# Redesigning a minibinder for a DUF1883 domain-containing protein

Target sequence: MEYSYSKMNLKKGDIVEVNLEKQANVILLDHINYVKFKNQRNYDYYGGFAKKNPCRMRVPNTGTWYLVVNQDGNSGIVNFSINTIQN

Starting binder: MPSLVVYLLPVRFGQDRVTVAFLVLGDPRERTLVFPRSEVKSKDVEFYIEEEDGYSYVTVRHGGKTYTFRVVYPDEEEELLEAQ

The two are predicted to dock like this:
Amino acid sequence: MEYSYSKMNLKKGDIVEVNLEKQANVILLDHINYVKFKNQRNYDYYGGFAKKNPCRMRVPNTGTWYLVVNQDGNSGIVNFSINTIQN
Amino acid sequence: MPSLVVYLLPVRFGQDRVTVAFLVLGDPRERTLVFPRSEVKSKDVEFYIEEEDGYSYVTVRHGGKTYTFRVVYPDEEEELLEAQ
Repeated sequence: MEYSYSKMNLKKGDIVEVNLEKQANVILLDHINYVKFKNQRNYDYYGGFAKKNPCRMRVPNTGTWYLVVNQDGNSGIVNFSINTIQN
Repeated sequence: MPSLVVYLLPVRFGQDRVTVAFLVLGDPRERTLVFPRSEVKSKDVEFYIEEEDGYSYVTVRHGGKTYTFRVVYPDEEEELLEAQ
């Protein structure tokens, strides 16, 4: 399965701002759930479908986070850029 | 109609439920909406920018209703909590 991702250390309350080349699912995962995602197991996530730029999500907890972008839940690479606005 | 704000927990897709934690303008109490996981698909949660006001929004579609939350930057949060 192909996807785009970015690993970041973020603080609770930061805003992750994502600009996408095209419409895609934007998913924010903690480390445990990213491992589950990679291993095709059930995982919890934050996010949804980004129809327009930019997509903005508030970081729920301080820690290591993985932002994953994929086409409509399918395999496929979508290029993106990230800006972090600190709390 | 007031836009709701997503502060602490953006829309979370868990195994049993979909949840969002938010604040209502002028009320510092955290609130939560909870939906059965089977009733909300990933595409039922959408991010967009409203061109007329320039604000970022998240919408959740459930049960024929649309719930709208405004995404607020940290510097705006203090101002909105002080609103009368």

All structures and outcomes here are computed predictions, and none has been tested in the lab.

## Trial 1: F13N

Binder Phe13, in a loop, rests against the target's Tyr45 and forms a backbone hydrogen bond with it. With asparagine in its place, the modelled interface deteriorates sharply. The variant has no reliable placement on the target, probably because a small polar amide cannot replace the ring's packing. Phe13 stays.

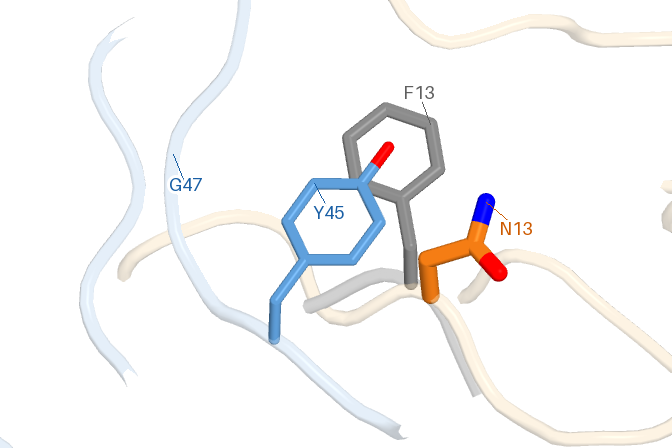
F13N beside target Tyr45 and Gly47, with the old side chain in gray, the new one in orange and target residues in blue. Here and below, any dashes link polar atoms that lie close in one sampled model; the text counts only contacts that most of the models share.

## Trial 2: E46K

Glu46, on the binder's fourth strand, lies against target Lys51. Changing it to lysine brings a large predicted loss, and no dependable binding position emerges. Placing a positive charge beside another is the likely problem. The starting binder remains the working design.

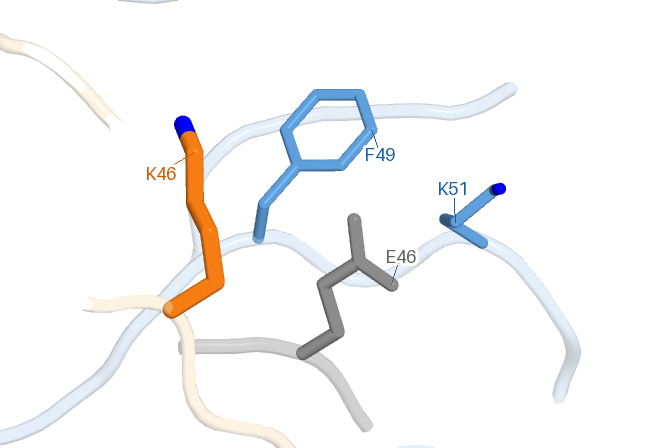
E46K overlaid on the earlier design's pose, with target Phe49 and Lys51.

## Trial 3: L8K/F47M

Binder Leu8 only grazes target Arg58. Binder Phe47 packs against target Gly47, Gly48, Ala50, Cys55 and Met57, and its backbone bonds to Phe49. The combined change is predicted to be deleterious.

Lys8 finds no lasting partner, Met47 merely brushes Phe49, and the binder shifts, with its Val11 now bonding to target Tyr45 instead of Gly47. A flexible methionine may cover this patch less well than a flat ring, though the lysine could also contribute. Both changes are dropped.

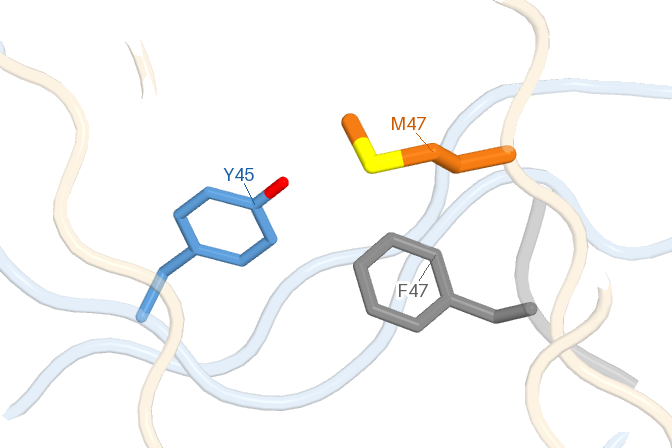
F47M near target Tyr45, with the earlier binder overlaid on the variant's pose.

## Trial 4: Y7F

Tyr7, on the binder's first strand, leans on target Arg58, and phenylalanine removes only its hydroxyl. Predicted affinity decreases steeply. The binder adopts a different pose, in which Phe7 has no consistent target contact. The contacts do not explain so large an effect, and the change is discarded.

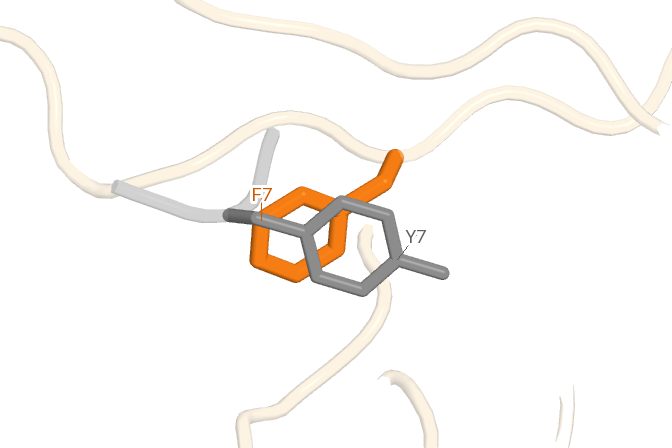
Y7F with the earlier binder overlaid on the variant's pose, and no target residue near enough to draw.

## Trial 5: R12K

Binder Arg12 sits in a loop, packing against target Asp44 and Tyr46 and forming a salt bridge with Asp44. With lysine here, the modelled interaction gets stronger.

Lys12 keeps the Tyr46 packing but gives up Asp44, while binder Arg37 gains a hydrogen bond to target Tyr45. The salt bridge appears dispensable, though the source of the gain is unclear. R12K enters the working design.

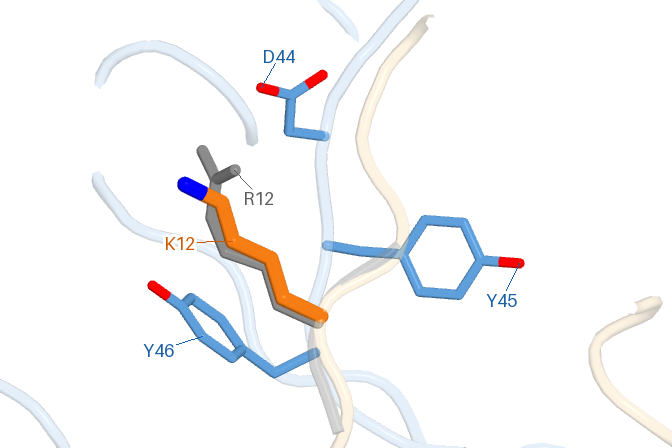
R12K beside target Asp44, Tyr45 and Tyr46.

## Trial 6: F47Y/V71F

Binder Phe47 covers the target patch around Gly48, Cys55 and Met57, with backbone bonds to Phe49 and Lys51. Val71, in a binder loop, has no regular target contact. The modelled interface improves when both are changed.

Tyr47 retains much of the packing and adds hydrogen bonds to the backbone of target Gly47 and Lys52. Phe71 reaches target Ile15 and Arg56. Elsewhere, binder Glu51 forms a salt bridge with Lys52 and Tyr7 bonds to the Arg56 backbone, while the bond from Arg37 disappears. The hydroxyl and the added ring are both plausible contributors, and both changes are carried forward.

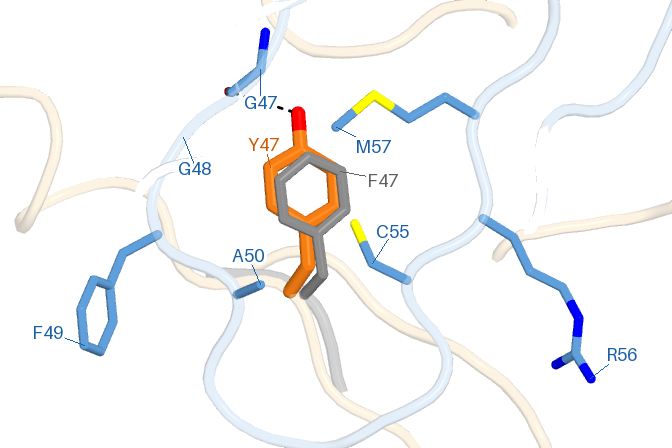
F47Y among target Gly47, Gly48, Phe49, Ala50, Cys55, Arg56 and Met57.

## Trial 7: F13S/F71I

Both changes remove a binder ring: Phe13 from target Tyr45, and Phe71 from target Ile15 and Arg56. The result is a large predicted loss.

Ser13 still touches Tyr45 but loses the backbone bond, Ile71 makes no stable contact, and binder Gln15 releases the backbone of target Tyr43. The smaller side chains probably leave both sites underfilled, though their shares of the loss cannot be separated. Both phenylalanines stay.

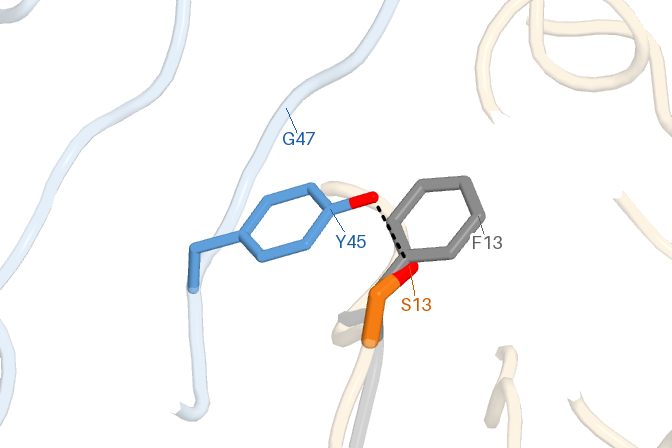
F13S beside target Tyr45 and Gly47.

## Trial 8: P10Y

Pro10, in a binder loop, nestles against target Tyr46 and Met57. Tyrosine here is predicted to be neutral. It holds Tyr46 but not Met57, which binder Phe71 now touches. Binder Leu9 leaves target Pro60, while Ser42 gains a backbone bond to target Phe49. These exchanges seem to balance, and the working design keeps proline.

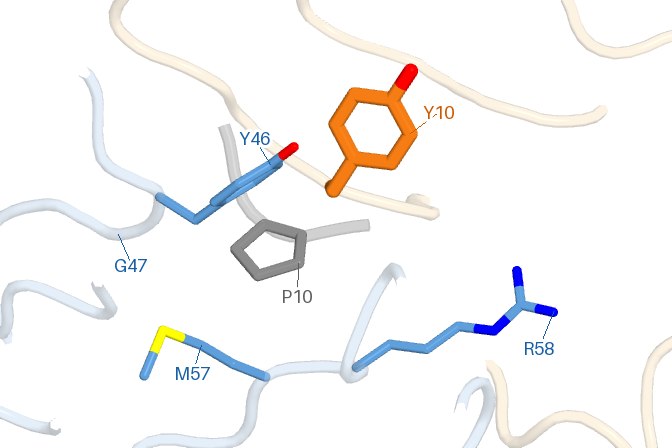
P10Y with target Tyr46, Gly47, Met57 and Arg58.

## Trial 9: Y7A

Binder Tyr7 now hydrogen-bonds to the backbone of target Arg56. Trimming it to alanine leaves predicted affinity essentially unchanged, and the change is not adopted.

Ala7 has no persistent contact, while binder Tyr73 packs onto Arg56. The tyrosine at position 7 thus seems unnecessary in this design. Y7F was tried before the other interface changes, so its different outcome may reflect that context.

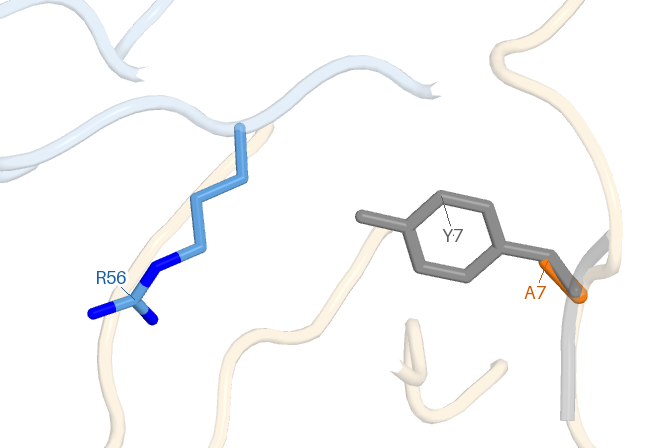
Y7A near target Arg56.

## Trial 10: K12V

Binder Lys12 lies along target Tyr46. With valine instead, the modelled interaction is about as strong as before. Val12 also packs on Tyr46, suggesting that this position needs some hydrocarbon against the ring more than it needs a charge. Lysine is retained.

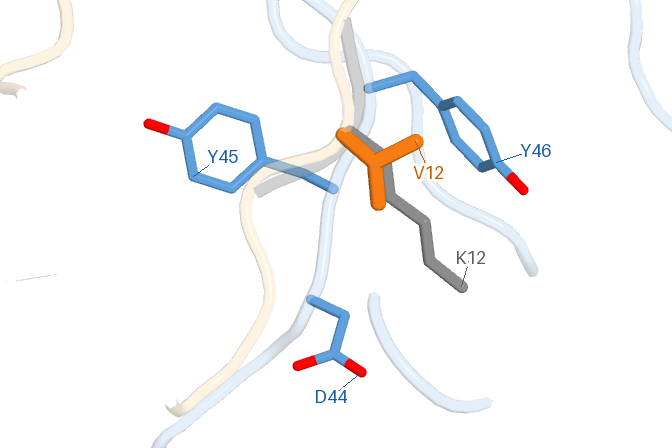
K12V beside target Asp44, Tyr45 and Tyr46.

## Trial 11: F13Y/F71H

Binder Phe13, on target Tyr45, gains a hydroxyl, and Phe71, on target Ile15 and Arg56, becomes a smaller, more polar ring. The modelled interface deteriorates markedly.

Tyr13 preserves both the packing and the backbone bond, but His71 only skims its partners. Binder Gln15 and Tyr47 also lose bonds to the target backbone. The contacts point toward histidine as a poor match for Ile15, although Tyr13 cannot be cleared. Neither change is kept.

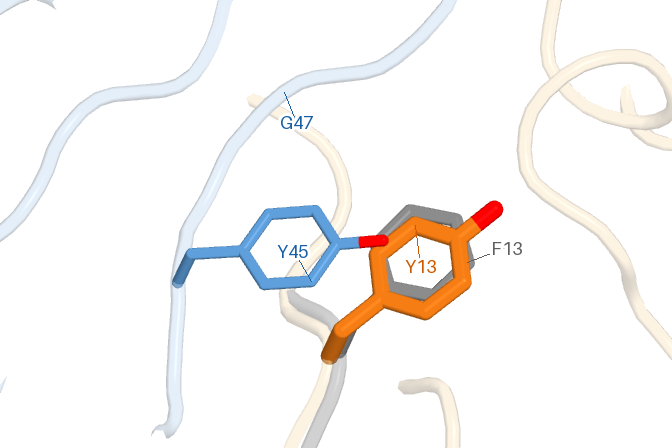
F13Y beside target Tyr45 and Gly47.

## Trial 12: L8F/I49M

Binder Leu8 has only glancing contact with target Arg58, while Ile49, on the fourth strand, packs against target Lys52 and Pro54. The pair of changes is predicted to be neutral.

Phe8 is as loosely engaged as leucine. Met49 keeps Pro54 and forms a backbone bond with Lys52, so another nonpolar side chain apparently serves here. The working design stays as it is.

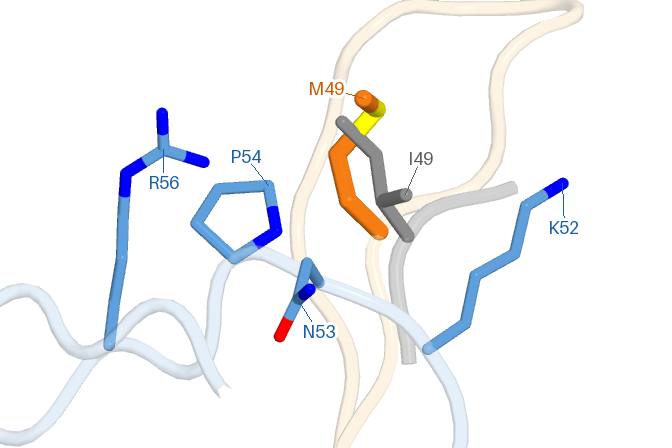
I49M with target Lys52, Asn53, Pro54 and Arg56.

## Trial 13: Q15W/I49E

Gln15, in a binder loop, hydrogen-bonds to target Asp44 and the backbone of Tyr43, and binder Ile49 covers target Lys52 and Pro54. With tryptophan and glutamate in these places, the modelled interaction gets much weaker.

The binder shifts. Trp15 bonds through its backbone to target Asn42, and Glu49 does so to Lys52, but the Pro54 packing is gone. Losing glutamine's amide and putting a charge on a nonpolar patch could each be costly. Both changes are set aside.

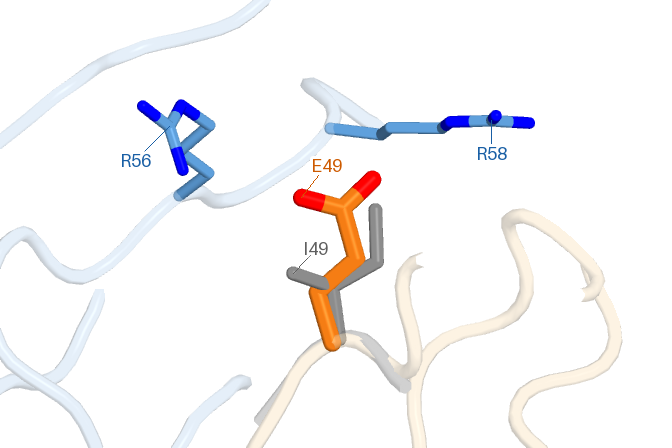
I49E with target Arg56 and Arg58, the earlier binder overlaid on the variant's pose.

## Trial 14: P74Q

Pro74, in the binder's first helix, touches target Ile15, Arg58 and Asn87. Glutamine produces no clear predicted gain or loss. It trades that packing for a hydrogen bond to Asn87, apparently an even exchange, and proline remains.

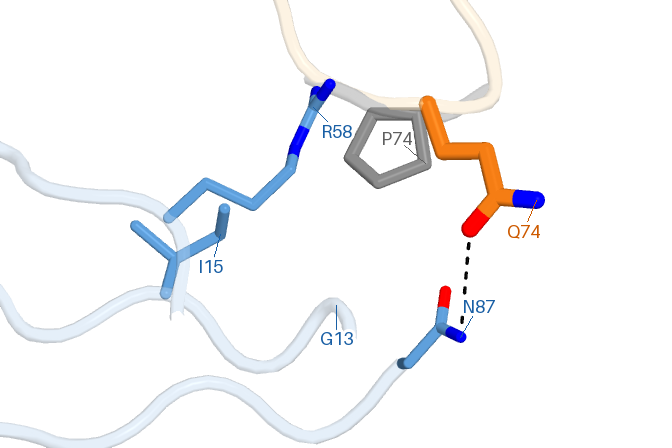
P74Q with target Gly13, Ile15, Arg58 and Asn87.

## Trial 15: P10Y/V72A

The change at binder Pro10, which contacts target Tyr46 and Met57, returns alongside one at Val72, a loop residue that brushes target Arg58. Predicted affinity holds roughly steady.

Tyr10 again packs only on Tyr46, and Ala72 bonds to Arg58 through its backbone. Binder Ser42 switches its hydrogen bond from target Asn25 to Tyr45. Valine's extra bulk seems to matter little, and neither change is taken up.

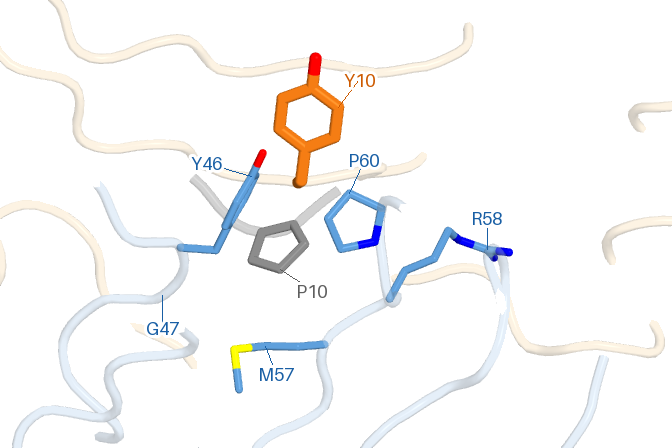
P10Y with target Tyr46, Gly47, Met57, Arg58 and Pro60.

## Trial 16: Y7N/S42Q

Binder Tyr7 bonds to the backbone of target Arg56, and Ser42, in a binder loop, bonds to target Asn25. Together, these changes are predicted to be beneficial.

Asn7 makes no sustained contact, while the longer Gln42 packs against target Asn25, Tyr45 and Gly48. Since removing the ring at position 7 was neutral with alanine, glutamine's reach is the likelier source of the gain, though it is not tested alone. Both join the working design.

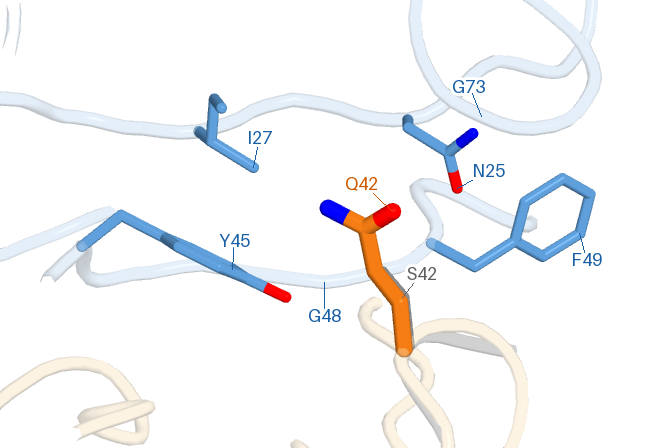
S42Q among target Asn25, Ile27, Tyr45, Gly48, Phe49 and Gly73.

## Trial 17: L8E/K43N

Binder Leu8 now bonds to target Arg58 through its backbone, and the loop residue Lys43 lightly touches target Asn25, Phe49 and Asp72. These changes are predicted to be strongly deleterious.

Glu8 loses the bond and forms no salt bridge with Arg58, while Asn43 only grazes Phe49 and Asp72. Removing a positive charge near Asp72 may hurt, but such light contacts hardly account for the size of the loss. The pair is dropped.

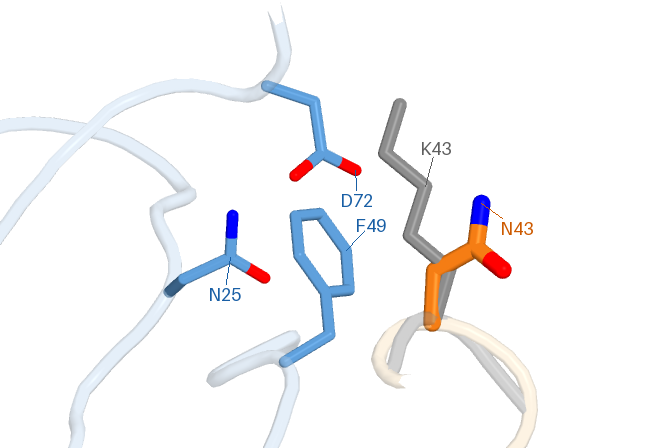
K43N near target Asn25, Phe49 and Asp72.

## Trial 18: L9W/V11N

In the binder's loop, Leu9 packs against target Pro60 and Val11 forms a backbone bond with target Gly47. Predicted affinity decreases drastically with these changes, and the binder has no well-defined position on the target. Tryptophan may crowd Pro60, or asparagine may unsettle the loop's backbone pairing. Neither is carried forward.

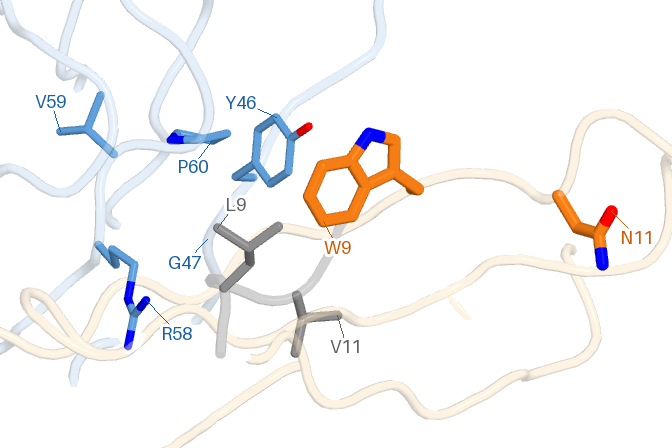
L9W/V11N overlaid on the earlier design's pose, with target Tyr46, Gly47, Arg58, Val59 and Pro60.

## The final design

The best design overall comes from trial 16 and carries Y7N/R12K/S42Q/F47Y/V71F. Its interface is confidently modelled, and it represents a large predicted gain over the start.

Final binder: MPSLVVNLLPVKFGQDRVTVAFLVLGDPRERTLVFPRSEVKQKDVEYYIEEEDGYSYVTVRHGGKTYTFRFVYPDEEEELLEAQ

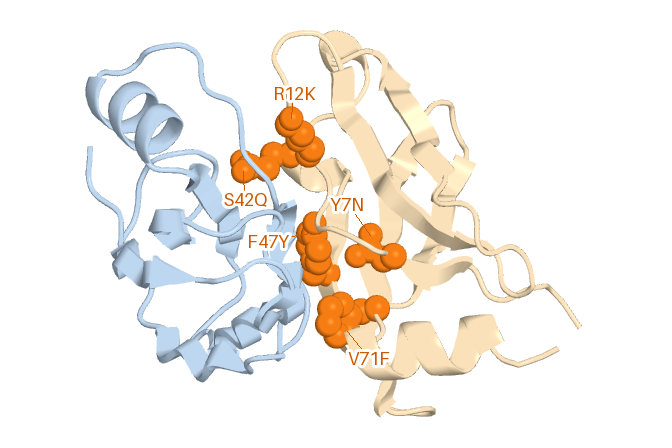
The final complex, with the target in pale blue, the binder in pale orange and the changed side chains as orange spheres.

## What this target wants

The predictions favor a binder that pairs backbone to backbone with the target from Tyr45 to Lys52. Binder Val11 and Phe13 hold Gly47 and Tyr45, while Val45 and Tyr47 on the fourth strand hold Phe49 through Lys52.

Around that pairing, they favor aromatic side chains: phenylalanine at binder position 13 against target Tyr45, tyrosine at 47 over the Gly48, Cys55 and Met57 patch, and phenylalanine at 71 against Ile15 and Arg56. Position 49 suits a nonpolar residue on target Pro54. Binder Glu46, Glu51 and Glu77 complement target Lys51, Lys52 and Arg58, and glutamines at 15 and 42 reach target Asp44 and Asn25. Binder positions 10, 12 and 74 allow some variety, and position 7 can do without a ring once the other contacts are in place.

The clearest changes to avoid are asparagine at binder position 13 and a positive charge at 46. Y7F also brings a large, unexplained predicted loss in the starting binder. Paired changes suggest further caution about removing the ring at 47, replacing Phe71, putting a charge at 8 or 49, or disturbing Leu9, Val11, Gln15 and Lys43, although none of these effects is isolated.